The chemical problem at this site was that greasy and charged side chains sat side by side. The target, a DUF4351 domain-containing protein from Thermotogota, offered a largely helical surface on which leucines and isoleucines were interspersed with acids and bases. A nanobody had to cover the former without burying the latter unpaired.

The target sequence: MTLAKRLIDRGMKKGLEMGKADVIWKQMIKKFPNLQAAYLDKLKQLDEIRLDILALELLDIQSEEELKNHLPM

The starting nanobody: EVQLVESGGGLVQPGGSLRLSCAASDYPISTFSMGWYRQAPGKGREFVAAIFRVGLLKYADSVKGRFTISRDNSKNTVYLQMNSLRAEDTAVYYCAAIDSRNVLYEYWGQGTQVTVSS

Modelled complex:
């Protein structure tokens, strides 16, 4: 695999993660309207598997305090 | 603290099959999202497959249709069935457990070697 191919693949992976983080953020603020922007910054640092875990479990999270247990802040 | 032990690795010819096991102790695996990762010499660790706590499955594109992840809660064990193995599947395979309720903290096994060679 060439260097250029590796760089393109990394960029595509990052774009997919950012898109997932943006969608999860919108769902989080719909559920908890007063969340600080720091939560979005943390979401943008998560890999795809952690974003998928959070997306799958967000519906069951009932408070901002519980949400904090799901994020390494 | 969950401890994870992988087994089932070995030497296999291209086109062959192996089944990896990941036995967990001290906590039920049903409380975690479980995954398999692999690391080939000179490369970074890459995602292979996951079974999320809620039961959904995810696979890396490179293994879709060839690998199957599953779990058996009664044996507290996660499996990776690997079919149609290729030379590029050669790696150390690691089991991981992610605790979504503890800041996504992850636990890792020690790994099991899979070598695909003629």
């Amino acid at each position: 695999m060439t260097l250029a191919k590796r760089l393109i693949d990394r960029g595509m992976k990052k774009g997919l993660e950012m898109g997932k983080a943006d969608v999860i953020w919108k769902q989080m603020i719909k559920k908890f309207p007063n969340l600080q922007a720091a939560y979005l910054d943390k979401l943008k640092q998560l890999d795809e598997i952690r974003l998928d875990i959070l997306a799958l479990e967000l519906l069951d999270i009932q408070s901002e305090e519980e949400l904090k247990n799901h994020l390494p802040m | 603290e969950v401890q994870l032990v992988e087994s089932g690795g070995g030497l296999v010819q291209p086109g062959g099959s192996l089944r990896l096991s990941c036995a967990a102790s001290d906590y039920p695996i049903s409380t975690f999202s479980m995954g398999w990762y692999r690391q080939a010499p000179g490369k970074g660790r890459e995602f292979v497959a996951a079974i999320f706590r809620v039961g959904l499955l995810k696979y890396a594109d490179s293994v879709k249709g060839r690998f199957t992840i599953s779990r058996d809660n009664s044996k507290n064990t996660v499996y990776l069935q690997m079919n149609s193995l290729r030379a590029e599947d050669t790696a150390v395979y690691y089991c991981a457990a992610i605790d979504s309720r503890n800041v996504l903290y992850e636990y890792w096994g020690q790994g099991t070697q899979v070598t695909v060679s003629s």

Residues are numbered sequentially along each chain, not by an antibody scheme. The structures were computed, and every verdict on binding was a prediction about the interface, never a measurement.

At the outset, the binder's CDR2 laid Phe52, Val54 and Leu56 against the target's Leu56, with Phe52 also reaching Asp52 and Ile53. Binder Ser33, Ile98 and Leu104 converged on that same isoleucine, and framework Phe47 rested on target Ile49. Around them, binder Arg53 paired with Glu57, Lys58 with Glu48 and Asp52, and Glu106 with Arg50. Each step mutated the best design so far, the incumbent.

Step 1, I98T+R101V in CDR3, was predicted to be harmful. Thr98 still lay against target Ile53, and Val101 only grazed the target's Asn69 and His70, as the arginine had. A more polar neighbor may have suited Ile53 less well, but the contacts showed no clear loss.

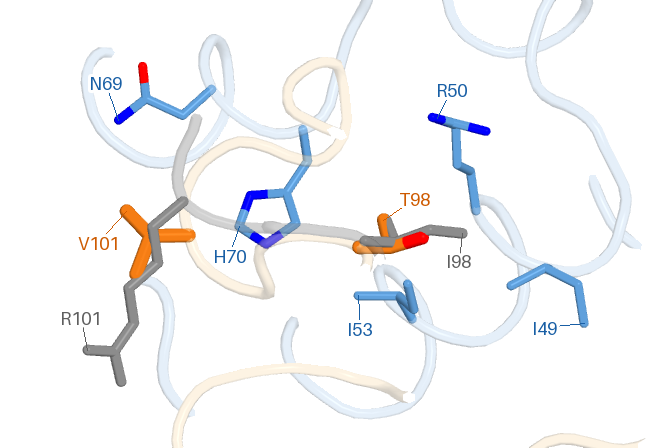
I98T+R101V near target Ile53, Asn69 and His70, with old side chains gray, new ones orange and target residues blue. These views use one predicted model apiece and draw its polar contacts as dashes; a bond that most other predictions lack is treated as absent in the text.

With F52L+S100P in step 2, computed binding went down. Leu52 kept the target's Asp52 and Ile53 but missed its Leu56, which also lost contact with binder Val54 and Leu56. Pro100 leaned on target Glu57 without the serine's hydrogen bond. Uncovering the target leucine was a plausible cost.

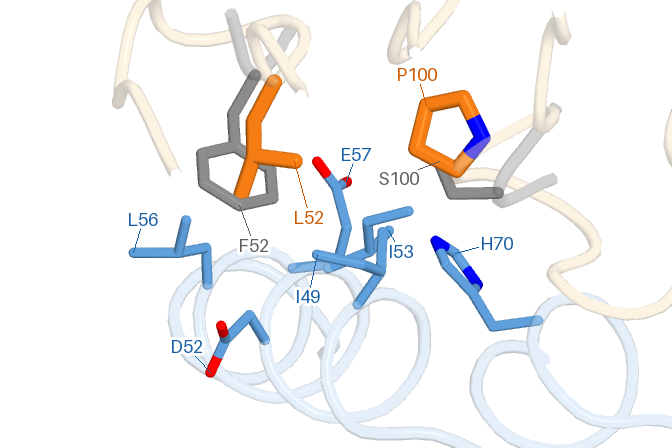
F52L+S100P beside target Asp52, Ile53, Leu56 and Glu57.

Step 3, R53H+R101K+E106D, was predicted to bind better and became the incumbent. His53 gave up the arginine's salt bridge but hydrogen-bonded to target Glu57 and lay against target Leu56. Lys101 took over the salt bridge from CDR3, while the shorter Asp106 still paired with target Arg50. Glu57 thus had partners in both loops, a likely advantage, although no mutation could be credited alone.

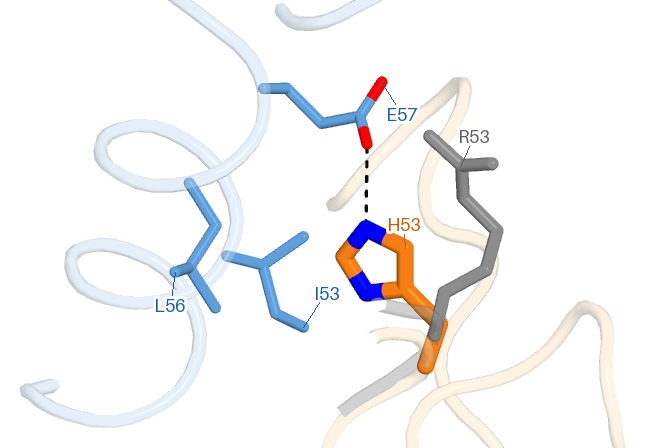
R53H with target Ile53, Leu56 and Glu57.

Predicted affinity was higher again after D99E+S100T in step 4, and both mutations were kept. Position 99 had no stable contact before or after. Thr100, with its extra methyl group, settled against target Ile53, which the serine had only brushed. Nearby, binder Asn102 left target Pro72 to hydrogen-bond with the backbone of Asn69, and Val103 traded Leu54 for Leu46. The gain may have reflected this reseating of CDR3.

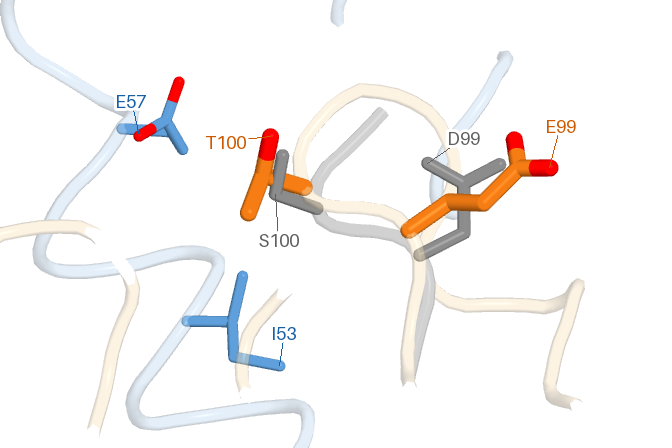
D99E+S100T with target Ile53 and Glu57.

In step 5, F52L+N102G+V103P sent computed binding sharply down. Phe52 had spanned the target's Ile49, Asp52, Ile53 and Leu56, whereas the leucine reached only Leu56. Gly102 lost the hydrogen bond to target Asn69. Val103 had nestled among target Leu46, Arg50, Ile53 and His70, but proline merely skimmed Asn69. New binder contacts with Arg50 apparently could not make up for both loops loosening.

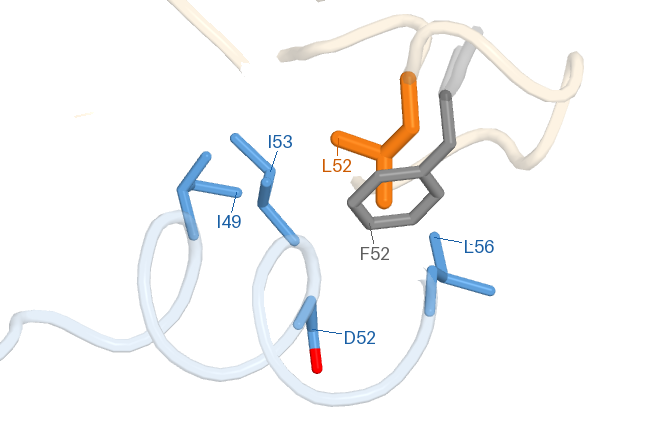
F52L against target Ile49, Asp52, Ile53 and Leu56.

Step 6, F52L+L104I, was predicted to be deleterious. Leu52 again held only the target's Leu56. Binder Leu104, which by now lay on target His70, Leu71 and Pro72, lost the histidine on becoming isoleucine. Both swaps preserved hydrophobicity, suggesting that shape and reach mattered too.

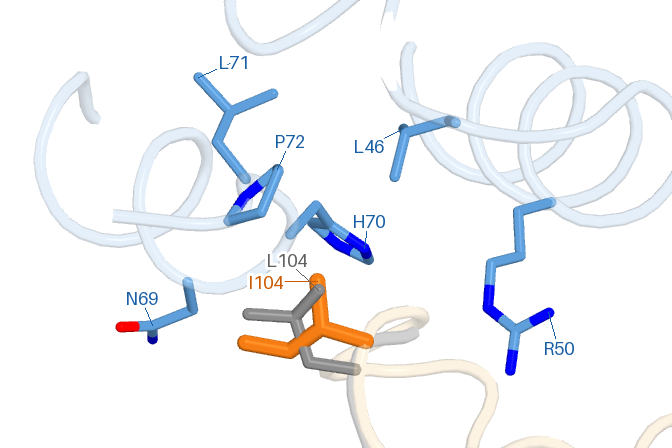
L104I near target His70, Leu71 and Pro72.

F52N+L104T, step 7, was predicted to bind far worse, and the complex could not be modelled with confidence. Small polar groups replaced the ring over target Ile49, Ile53 and Leu56 and the leucine on the His70 to Pro72 stretch. They presumably offered too little nonpolar surface.

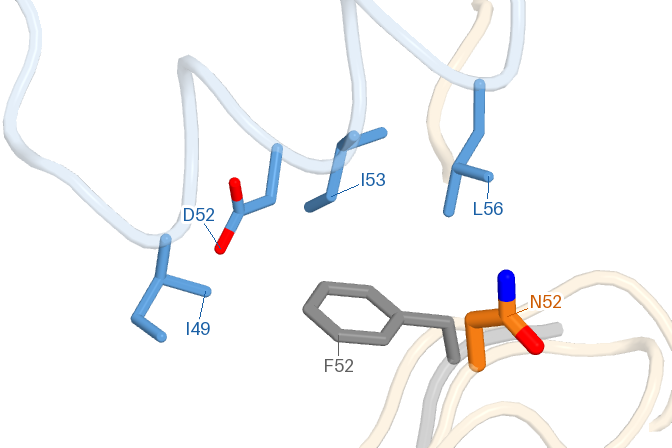
F52N laid onto the earlier design's pose, with target Ile49, Asp52, Ile53 and Leu56.

Step 8 introduced N102Y+V103I, and predicted affinity was lower. Tyr102 touched target Asn69 without the asparagine's hydrogen bond. Ile103 retained the target's Arg50, Ile53 and His70 but lost Leu46, and binder Leu104 slipped off His70. The extra bulk seemed to disturb the loop's fit.

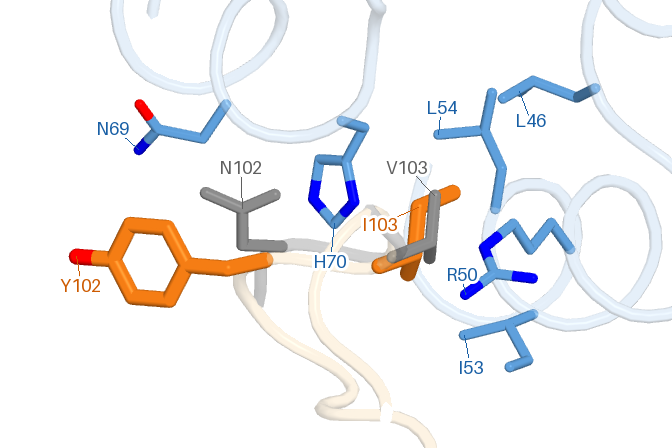
N102Y+V103I among target Leu46, Arg50, Ile53, Asn69 and His70.

Computed binding also fell with T100S+V103P in step 9. Serine relinquished the threonine's packing against target Ile53. Pro103 kept a backbone hydrogen bond to target Arg50 but lost the one to His70, along with its packing on Leu46 and Arg50. Binder Asn102 no longer bonded to Asn69, so CDR3 was probably less well anchored.

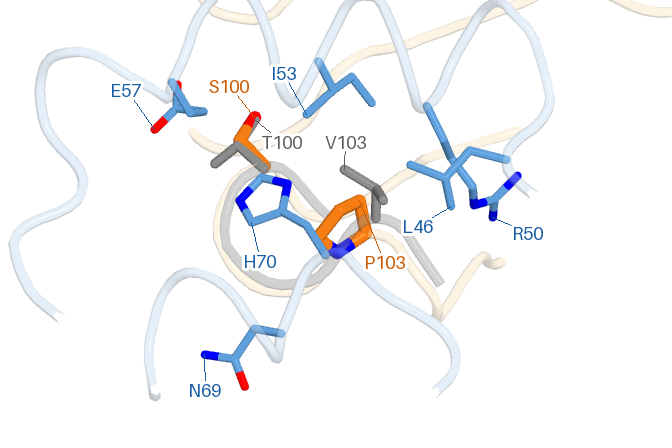
T100S+V103P with target Leu46, Arg50, Ile53, Glu57 and His70.

Step 10, K101A+N102Q+V103Q, was predicted to be severely harmful and yielded no reliable binding geometry. Alanine could not replace the lysine's salt bridge to target Glu57, and Gln102 lengthened the side chain that had bonded to Asn69. Gln103 put an amide where valine had met target Leu46 and Ile53. Any of these could have contributed.

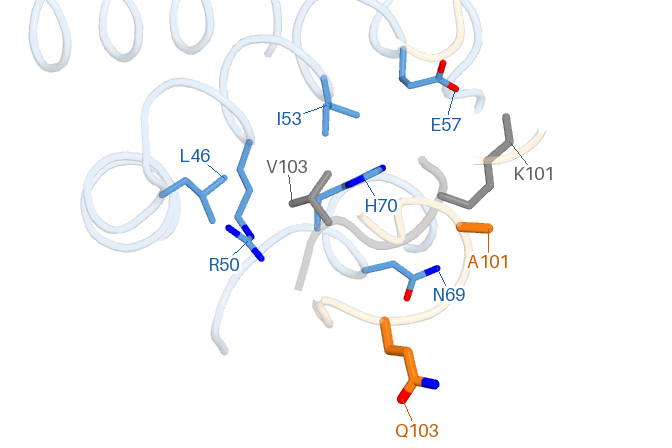
K101A and V103Q laid onto the earlier design's pose, with target Leu46, Arg50, Ile53 and Glu57.

The F52L+L56I variant of step 11 was predicted to bind worse. Ile56 made firmer contact with the target's Leu56 than the binder's leucine had, but Leu52 let go of Ile49, Asp52 and Ile53, and binder Lys58 lost its salt bridge to Glu48. Every variant carrying F52L had ranked lower, which pointed to a need for the broad ring, though that mutation was never tested alone.

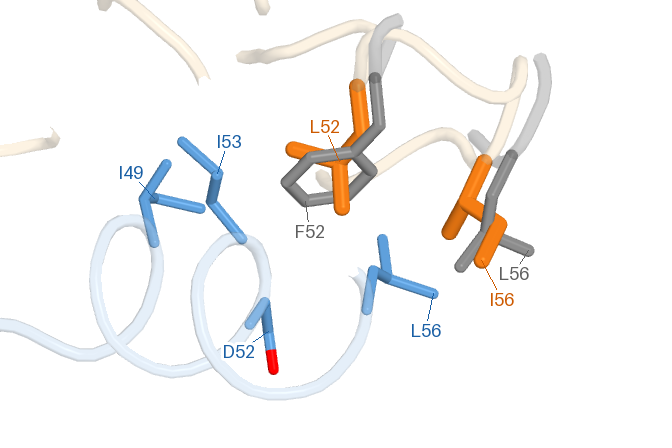
F52L+L56I with target Ile49, Asp52, Ile53 and Leu56.

For I98K+L104E in step 12, predicted affinity was much lower, and no trustworthy pose emerged. Ile98 had lain against target Arg50 and Ile53, so a lysine there would bring positive charge toward an arginine and a greasy side chain. Glutamate would likewise be a poor match for target Leu71 and Pro72, which Leu104 had covered.

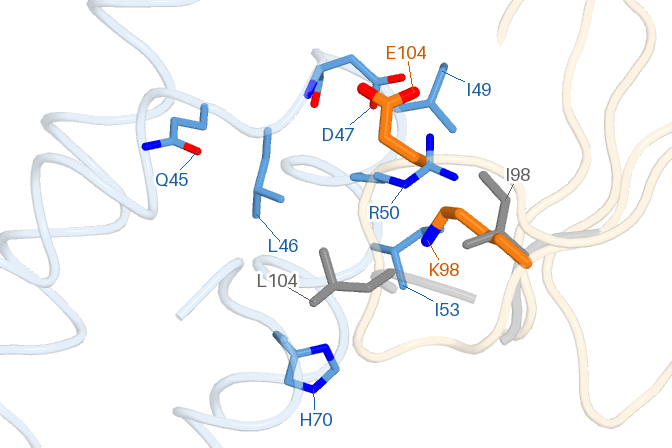
I98K+L104E laid onto the earlier design's pose, near target Ile49, Arg50, Ile53 and His70.

Step 13, V54F+D106Q, was predicted to be strongly deleterious. Phe54 touched target Leu56 just as valine had, gaining no new partner for its size. Gln106 reduced the salt bridge with target Arg50 to a hydrogen bond. Since either aspartate or glutamate had made that ion pair, the missing charge was a reasonable suspect, though the ring may have shared the blame.

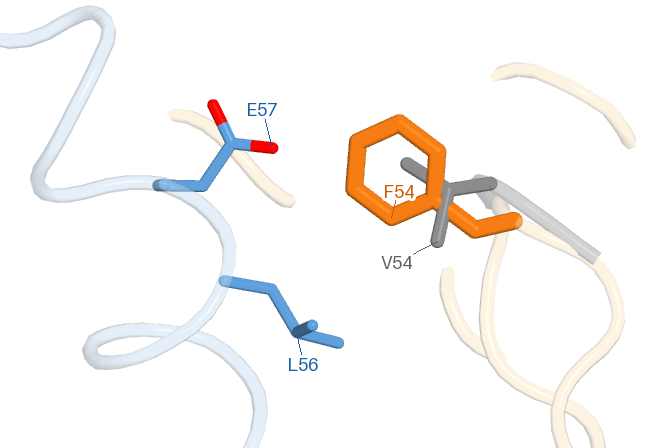
V54F beside target Leu56 and Glu57.

Computed binding dropped steeply with I98L+N102V+L104P in step 14. Leu98 kept target Ile53 but lost Arg50, while Val102 still made a backbone hydrogen bond with Asn69. Pro104 abandoned the target's His70, Leu71 and Pro72, and binder Val103 came away from Leu46 and Arg50. Proline's constrained backbone may have been incompatible with this part of the loop.

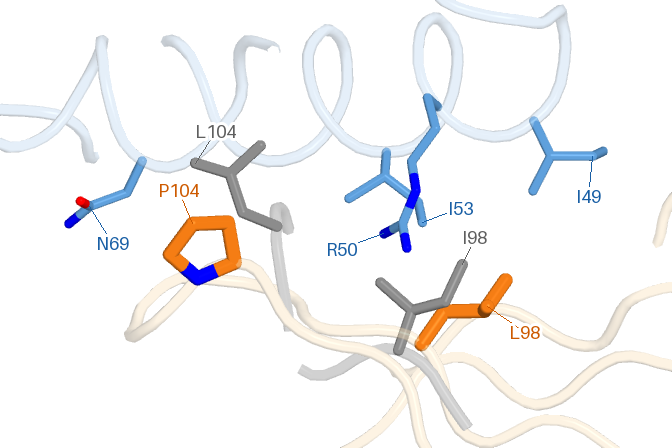
I98L and L104P with the old binder laid onto the new pose, showing target Ile49, Arg50, Ile53 and Asn69.

Step 15, T100P+Y105L, was predicted to be beneficial and became the incumbent. Pro100 rested on target Glu57, where threonine had touched Ile53, and position 105 made no lasting contact as either residue. Binder Lys101 gained a backbone-to-backbone hydrogen bond with target His70, while Asn102 moved from Asn69 to Pro72 and Val103 from Leu46 to Leu54. Proline may have stabilized this loop shape. It had also appeared in the lower-ranked step 2, however, with F52L and different neighbors, so its own contribution remained uncertain.

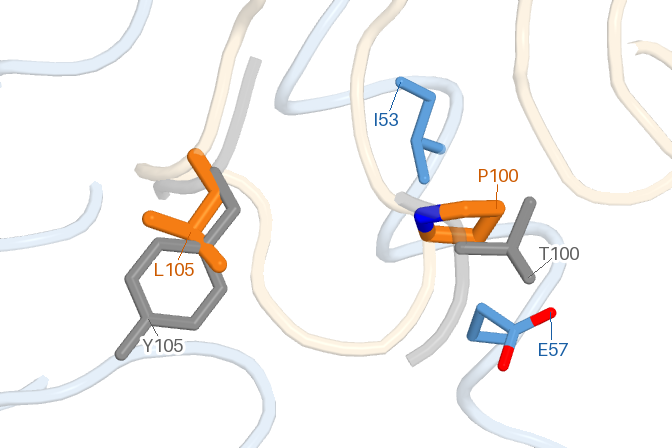
T100P+Y105L with target Ile53 and Glu57.

K58R+V103I+L104N, in step 16, was predicted to bind much worse. Arg58 preserved the salt bridges to target Glu48 and Asp52 but lost the packing on Ile49. Ile103 left target Leu54 and shifted its backbone pairing from His70 to Asn69. Asn104 exchanged the leucine's packing on target Lys42 and Pro72 for hydrogen bonds to the backbone of Leu71 and Met73, and binder Lys101 lost its bond to His70. The new polar contacts apparently did not repay the lost fit.

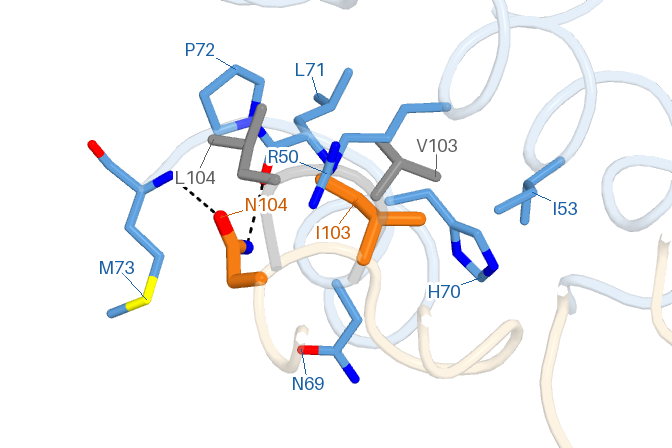
V103I+L104N among target Arg50, Ile53, Asn69, His70, Leu71, Pro72 and Met73.

Predicted affinity was lower for P100S+K101R in step 17. Ser100 still touched target Glu57, but Arg101, despite its charge, did not form the lysine's salt bridge, keeping only a backbone hydrogen bond with His70. Binder Asn102 and Val103 slid back to Asn69 and Leu46. The starting design's Arg101 had also missed Glu57, suggesting that lysine fitted this position better.

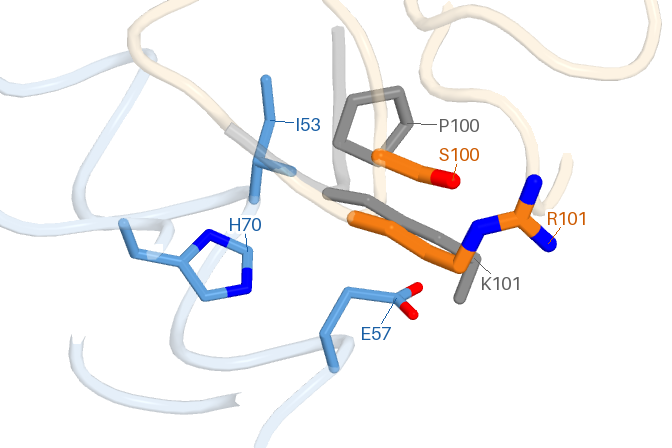
P100S+K101R with target Ile53, Glu57 and His70.

Step 18, H53R+P100D+K101R, was predicted to be very harmful. Arg53 restored a salt bridge to target Glu57 but gave up the histidine's contact with Leu56, and Arg101 again failed to pair with the glutamate. Asp100 placed a negative charge right beside Glu57, and that repulsion probably added to the damage.

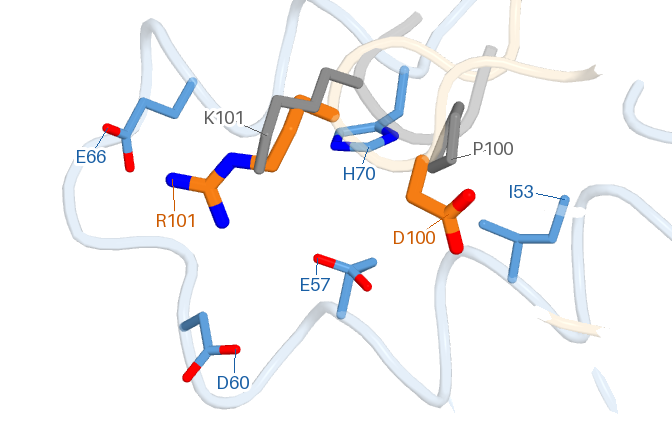
P100D and K101R with target Ile53, Glu57 and His70.

With K58N+K101N+N102W in step 19, computed binding fell a long way, and the binder could not be placed with any confidence. The asparagines removed the charges that had paired with target Glu48, Asp52 and Glu57, while tryptophan added bulk where Asn102 had touched Pro72. Losing both lysines against so acidic a surface was a likely cause.

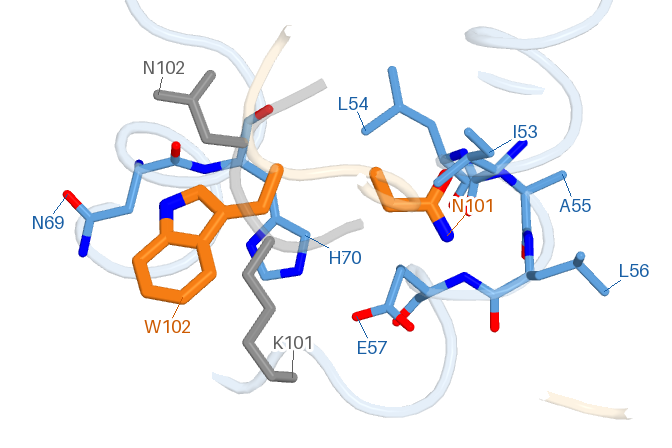
K101N and N102W laid onto the earlier design's pose, with target Ile53, Glu57, Asn69 and His70.

The best design overall came from step 15 and carried R53H+D99E+S100P+R101K+Y105L+E106D relative to the start. It was predicted to bind far better than the starting nanobody, with a confidently modelled interface.

Its sequence: EVQLVESGGGLVQPGGSLRLSCAASDYPISTFSMGWYRQAPGKGREFVAAIFHVGLLKYADSVKGRFTISRDNSKNTVYLQMNSLRAEDTAVYYCAAIEPKNVLLDYWGQGTQVTVSS

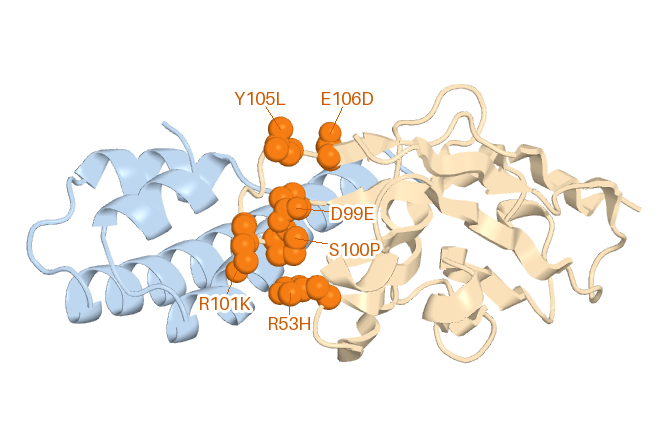
The final complex, with the target pale blue, the binder pale orange and side chains that differ from the start as orange spheres.

The predictions favored a binder that covered the target's Ile49, Ile53, Leu54 and Leu56 with well-fitted nonpolar side chains. That meant a broad aromatic ring at binder position 52, isoleucine at 98 and compact valines at 54 and 103, supported by Ser33 and Phe47. In CDR3, they favored leucine at 104 against target Pro72, and backbone hydrogen bonds from 101 and 103 to His70. Proline at 100 suited the final loop, where Glu99 and Leu105 had no steady contacts.

Around that core, the predictions favored partners for the target's charges: binder Lys58 for Glu48 and Asp52, Lys101 and the hydrogen-bonding His53 for Glu57, and an acid at 106 for Arg50. They disfavored variants with a smaller residue at 52, polar or charged groups at 98, 103 or 104, proline at 103 or 104, extra bulk at 54, 102 or 103, an acid beside target Glu57, or neutralized salt bridges. Because the mutations always came in groups, these preferences were inferred from combinations and were not established for any single residue.